Biochemist: The target is a sulfotransferase family protein from Cytobacillus: MTKRMPEIVAKNMMMPFYIPLFSTNFPYVLLWVPKNGCTIVNKWFMYHIGAAGDLSQLNVEMTHNYREFVLRKRSGYDVELKEELLNGEKPIVKIVRNPYRRAVSSFYHALSGDWLIKQLGSTVLEGMSFTSYLLKLKSFGESIHELDKHIAPQYTIGEEQTPIHYVRLENLQHELMDLERIAGLKASPMNEIARSSHHFSSRMKLEGDYANRVISFVYDEDLPTVNSLLNEETKALVEEIFAVDLHFYGYKLGEY

The starting nanobody is: QVQLQESGGGLVQAGGSLRLSCAASGTSVSDNAMGWYRQAPGKERELVASILTRGYKTYADSVKGRFTISRDNAKNTVYLQMNSLKPEDTAVYYCAVSRFGGPRSSGLKVYWGQGTQVTVSS

Structures and binding effects here are both computed, and neither has been checked by experiment.

What does A33V+S106G do to the nanobody?

Structural biologist: A33 in CDR1 grazes target I182, and S106 in CDR3 has no consistent partner. Predicted binding is essentially unchanged, so the starting design remains the reference. The larger V33 rests against target I182 and G106 brushes target R168, apparently without net benefit.

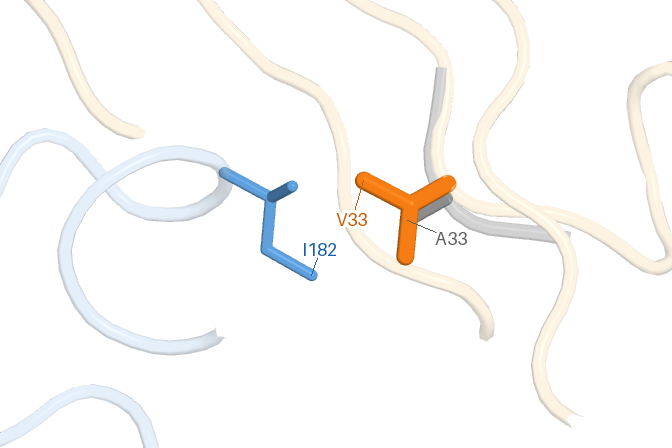
A33V beside target I182, with the old side chain gray, the new one orange and the target's residues blue. In every panel, a dashed line is a polar contact in that particular model; the discussion ignores those that don't recur across predictions.

Biochemist: What about A33V+R99I?

Structural biologist: A33 again starts at the edge of target I182, while R99 in CDR3 makes no lasting contact. The result is a predicted gain, and this variant becomes the reference. V33 packs against target I182, and binder L52 gains contact with target A183. I99 has no steady partner either, so the contacts don't explain why this pair fares better than the previous one.

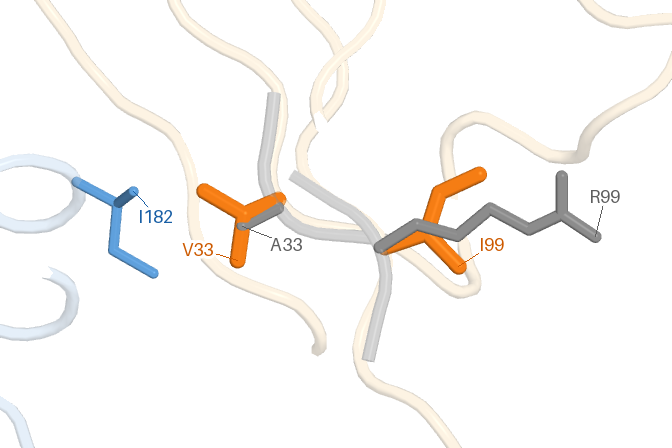
A33V+R99I, shown with target I182.

Biochemist: How does P103R+G107P fare in CDR3?

Structural biologist: P103 lies against target Y166 and F248, its backbone hydrogen-bonded to target R168; G107 skims target E175. The modelled interaction gets weaker. R103 keeps the aromatic contacts, but binder positions 103 to 105 lose their hydrogen bonds to target R168 and H247. Removing one proline and adding another may reshape the loop, outweighing new contacts at binder F100 and G101.

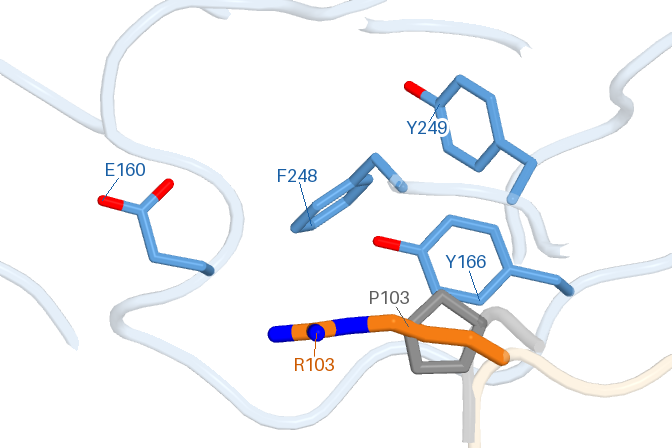
P103R with target Y166, F248 and Y249.

Biochemist: And G102A+L108F, in the same loop?

Structural biologist: G102 lightly touches target Y166, and L108 sits against target D178 and I182. There is a large predicted loss. The variant cannot be placed reliably on the target, so crowding by either larger side chain is only a guess.

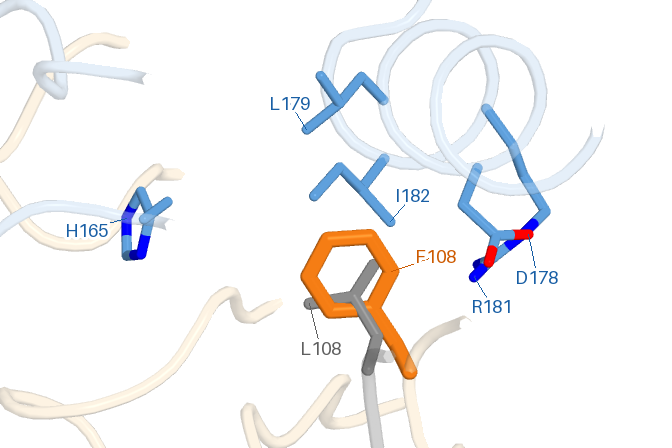
L108F with target D178, R181 and I182.

Biochemist: What happens with T53L+G55R in CDR2?

Structural biologist: T53 just reaches target P91, and G55 just reaches target E89. The modelled interaction weakens. Yet L53 packs against that proline, and R55 forms a salt bridge with that glutamate. Binder R54 loses its hydrogen bond to the backbone of target G88, so disturbing a neighbour may cost more than the new contacts supply.

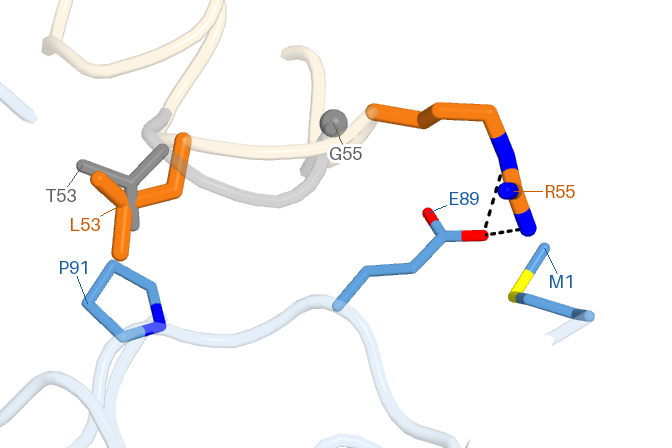
T53L+G55R with target E89 and P91.

Biochemist: What comes of S106G+V110T?

Structural biologist: In the reference, these CDR3 residues make glancing contacts, S106 with target R168 and V110 with target R181. The modelled interaction gets stronger, and both mutations carry forward. T110, similar in shape to valine but bearing a hydroxyl, hydrogen-bonds to target R181, and the backbone of binder R104 gains a bond to target R168. The added polarity and glycine's flexibility could each help, though neither mutation is tested alone.

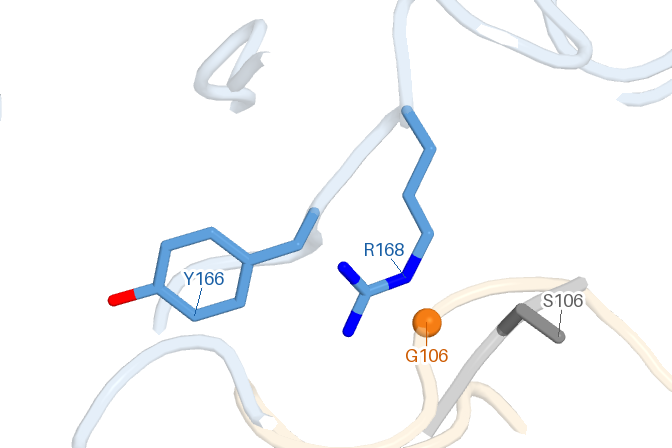
S106G with target Y166 and R168.

Biochemist: How about R104W+G106D?

Structural biologist: R104 hydrogen-bonds to target H247 and, through its own backbone, to R168; it also contacts target G250. G106 brushes target Y166 and R168. The predicted loss is large. W104 still lies against target H247 and G250 but lacks the hydrogen bonds, and D106 finds no steady partner. Packing probably cannot replace those bonds, and aspartate may also constrain the loop.

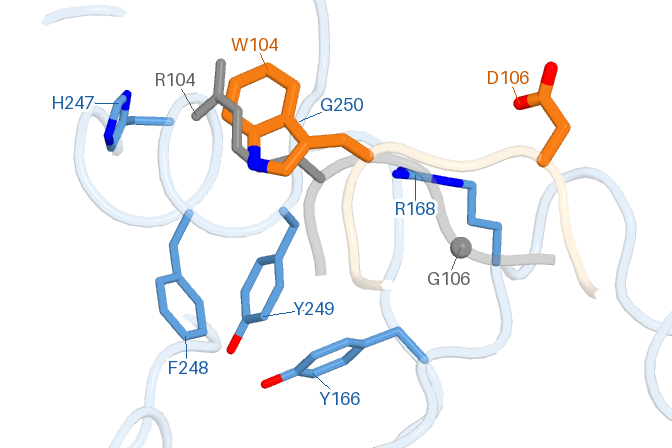
R104W+G106D with target R168, H247 and G250.

Biochemist: What does R54E+S98I do?

Structural biologist: R54 in CDR2 contacts target E89 and the like-charged R4, and bonds to the backbone of target G88. S98 in CDR3 grazes target R181 and I182. The modelled interaction becomes much weaker. E54 forms a salt bridge with target R4 and I98 meets target I182, but binder Y37 and T110 both lose their hydrogen bonds to target R181. Disrupting that site may outweigh the better charge pairing.

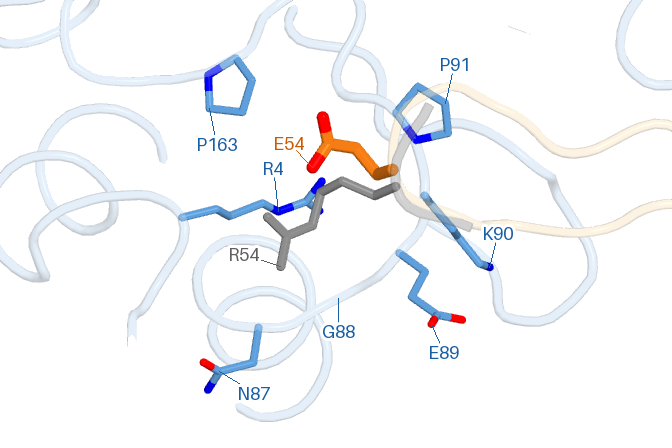
R54E with target R4, G88, E89 and K90.

Biochemist: And R54H+T58F?

Structural biologist: R54 has those same contacts, while T58, also in CDR2, touches target A183 and bonds to its backbone. This gives a predicted loss. H54 hydrogen-bonds to target R4, and F58 covers target A183 and G184. Both original bonds to the target's backbone disappear, which may explain why the added packing falls short.

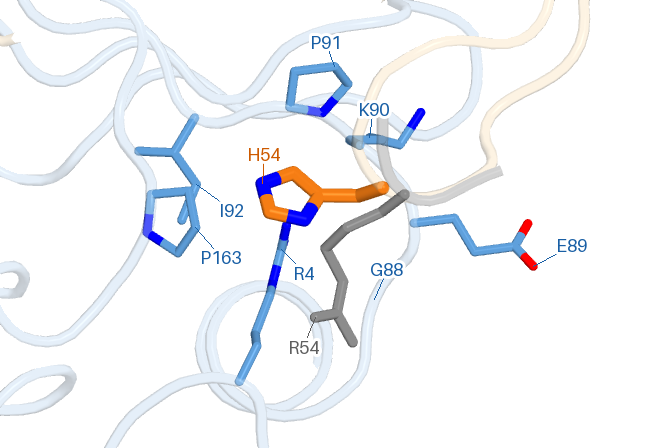
R54H with target R4, E89, K90 and P91.

Biochemist: What about Y56D+S98I?

Structural biologist: Y56 in CDR2 rests on target P27, E89 and K90, and S98 skims target R181 and I182. A large predicted loss follows, with no dependable binding arrangement. Replacing an aromatic ring with a negative charge near target E89 could be unfavorable, but S98I now appears in two much weaker predictions and may contribute.

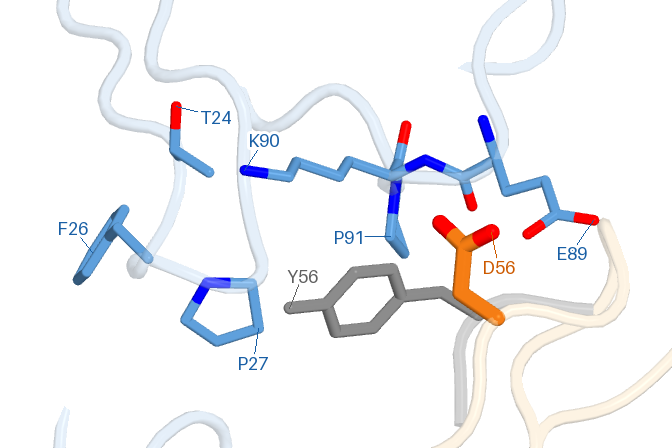
Y56D laid onto the earlier design's pose, with target P27, E89 and K90.

Biochemist: How does F100E do on its own?

Structural biologist: F100 in CDR3 nestles against target H165, L179 and I182. The modelled interaction gets far weaker. The nanobody shifts, E100 ends up against target W115, and binder T53 and R54 lose hydrogen bonds. The largely hydrophobic patch under the ring probably cannot accommodate a carboxylate.

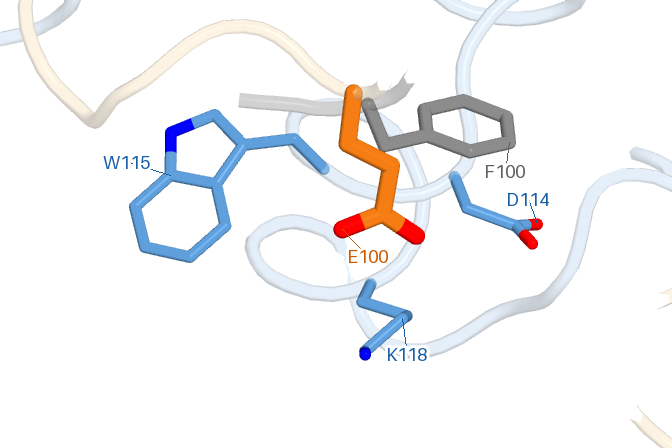
F100E with target D114, W115 and K118, the old binder laid onto the new pose.

Biochemist: What happens with Y56N+S105H?

Structural biologist: Y56 lies across target P27, E89 and K90, and the backbone of S105 in CDR3 bonds to target R168. The outcome is a large predicted loss. H105 keeps that bond, but N56 only grazes target E89, and binder T53 loses its hold on target H165. Losing the ring's broad surface is a plausible cause, although the histidine cannot be excluded.

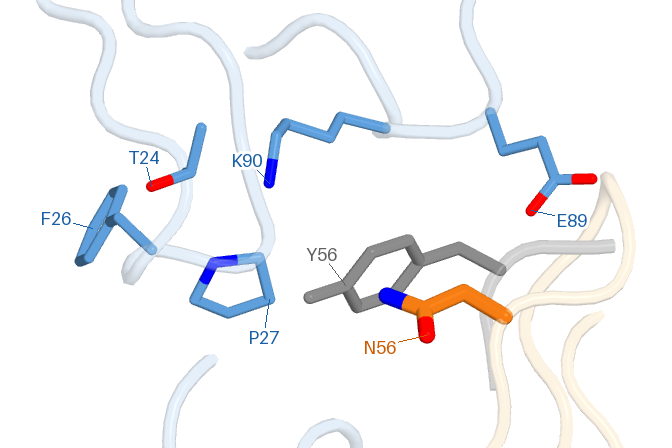
Y56N with target P27, E89 and K90.

Biochemist: And G55N?

Structural biologist: G55 in CDR2 makes only light contact with target E89. The mutation brings a predicted gain and joins the reference. N55 touches that glutamate just as lightly. Elsewhere, the backbone of binder G107 gains a bond to target E175, while binder F100 loses contact with target I182. The local contacts don't explain the gain, which may be indirect.

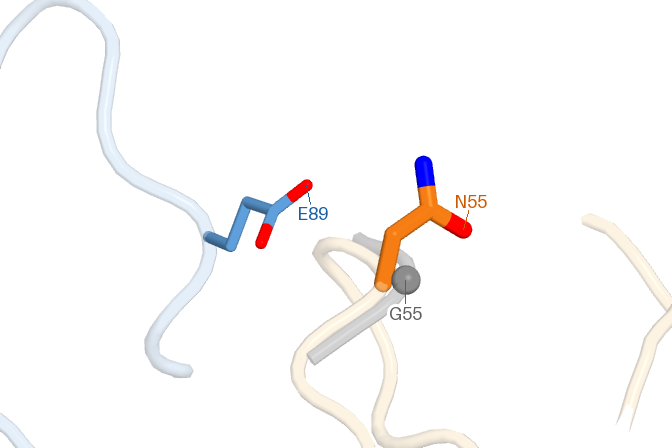
G55N beside target E89.

Biochemist: What does S50G+L108G do?

Structural biologist: S50 in CDR2 hydrogen-bonds to the backbone of target I182, and L108 packs against target D178 and I182. The modelled interaction weakens sharply. Neither glycine holds a contact. Stripping both side chains from around target I182 likely costs more than the contacts gained at binder T58, F100 and P103 return.

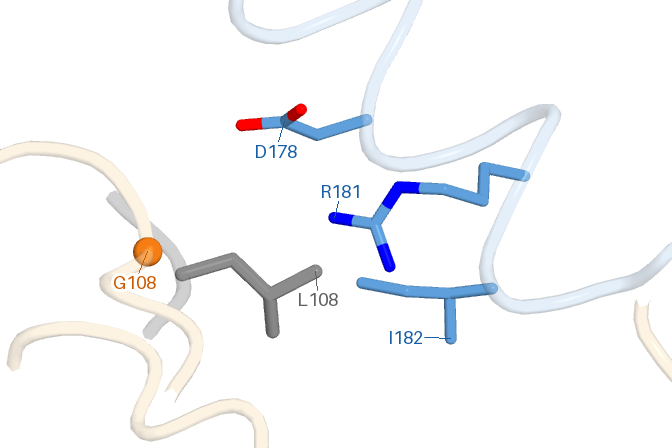
L108G with target D178, R181 and I182.

Biochemist: Which design comes out best overall?

Structural biologist: The one carrying A33V+G55N+R99I+S106G+V110T, with a large predicted gain over the start and a confidently modelled interface: QVQLQESGGGLVQAGGSLRLSCAASGTSVSDNVMGWYRQAPGKERELVASILTRNYKTYADSVKGRFTISRDNAKNTVYLQMNSLKPEDTAVYYCAVSIFGGPRSGGLKTYWGQGTQVTVSS

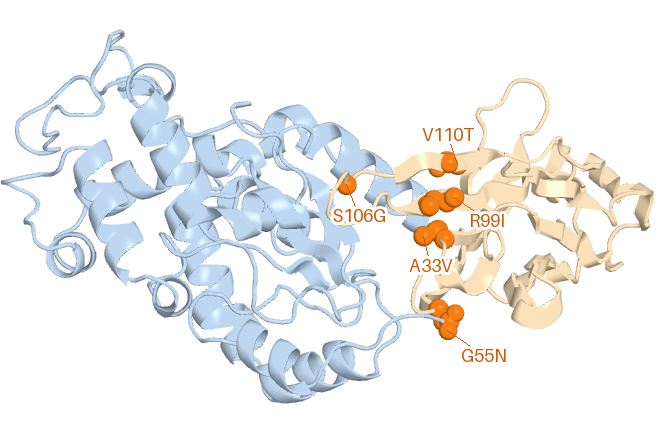
The whole final complex, with the target pale blue, the binder pale orange and side chains that differ from the start as orange spheres.

Biochemist: So what does this target want from a binder?

Structural biologist: The predictions favor hydrophobic side chains along the target helix from D178 to A183, supplied by binder V33, L52, F100 and L108. Hydroxyl groups border them: binder Y37 and T110 bond to target R181, and binder S50 to the backbone of target I182.

In CDR2, they favor aromatic Y56 over target P27, E89 and K90, asparagine at 55, and R54 bonding to the target backbone around G88. In CDR3, they favor P103 against target Y166 and F248, R104 bonding to target H247, and a loop whose backbone can reach target R168.

They argue most directly against a negative charge at binder position 100. Paired mutations also caution against shrinking binder Y56, greatly resizing L108, placing isoleucine at 98, or trading existing hydrogen bonds for extra packing or a salt bridge.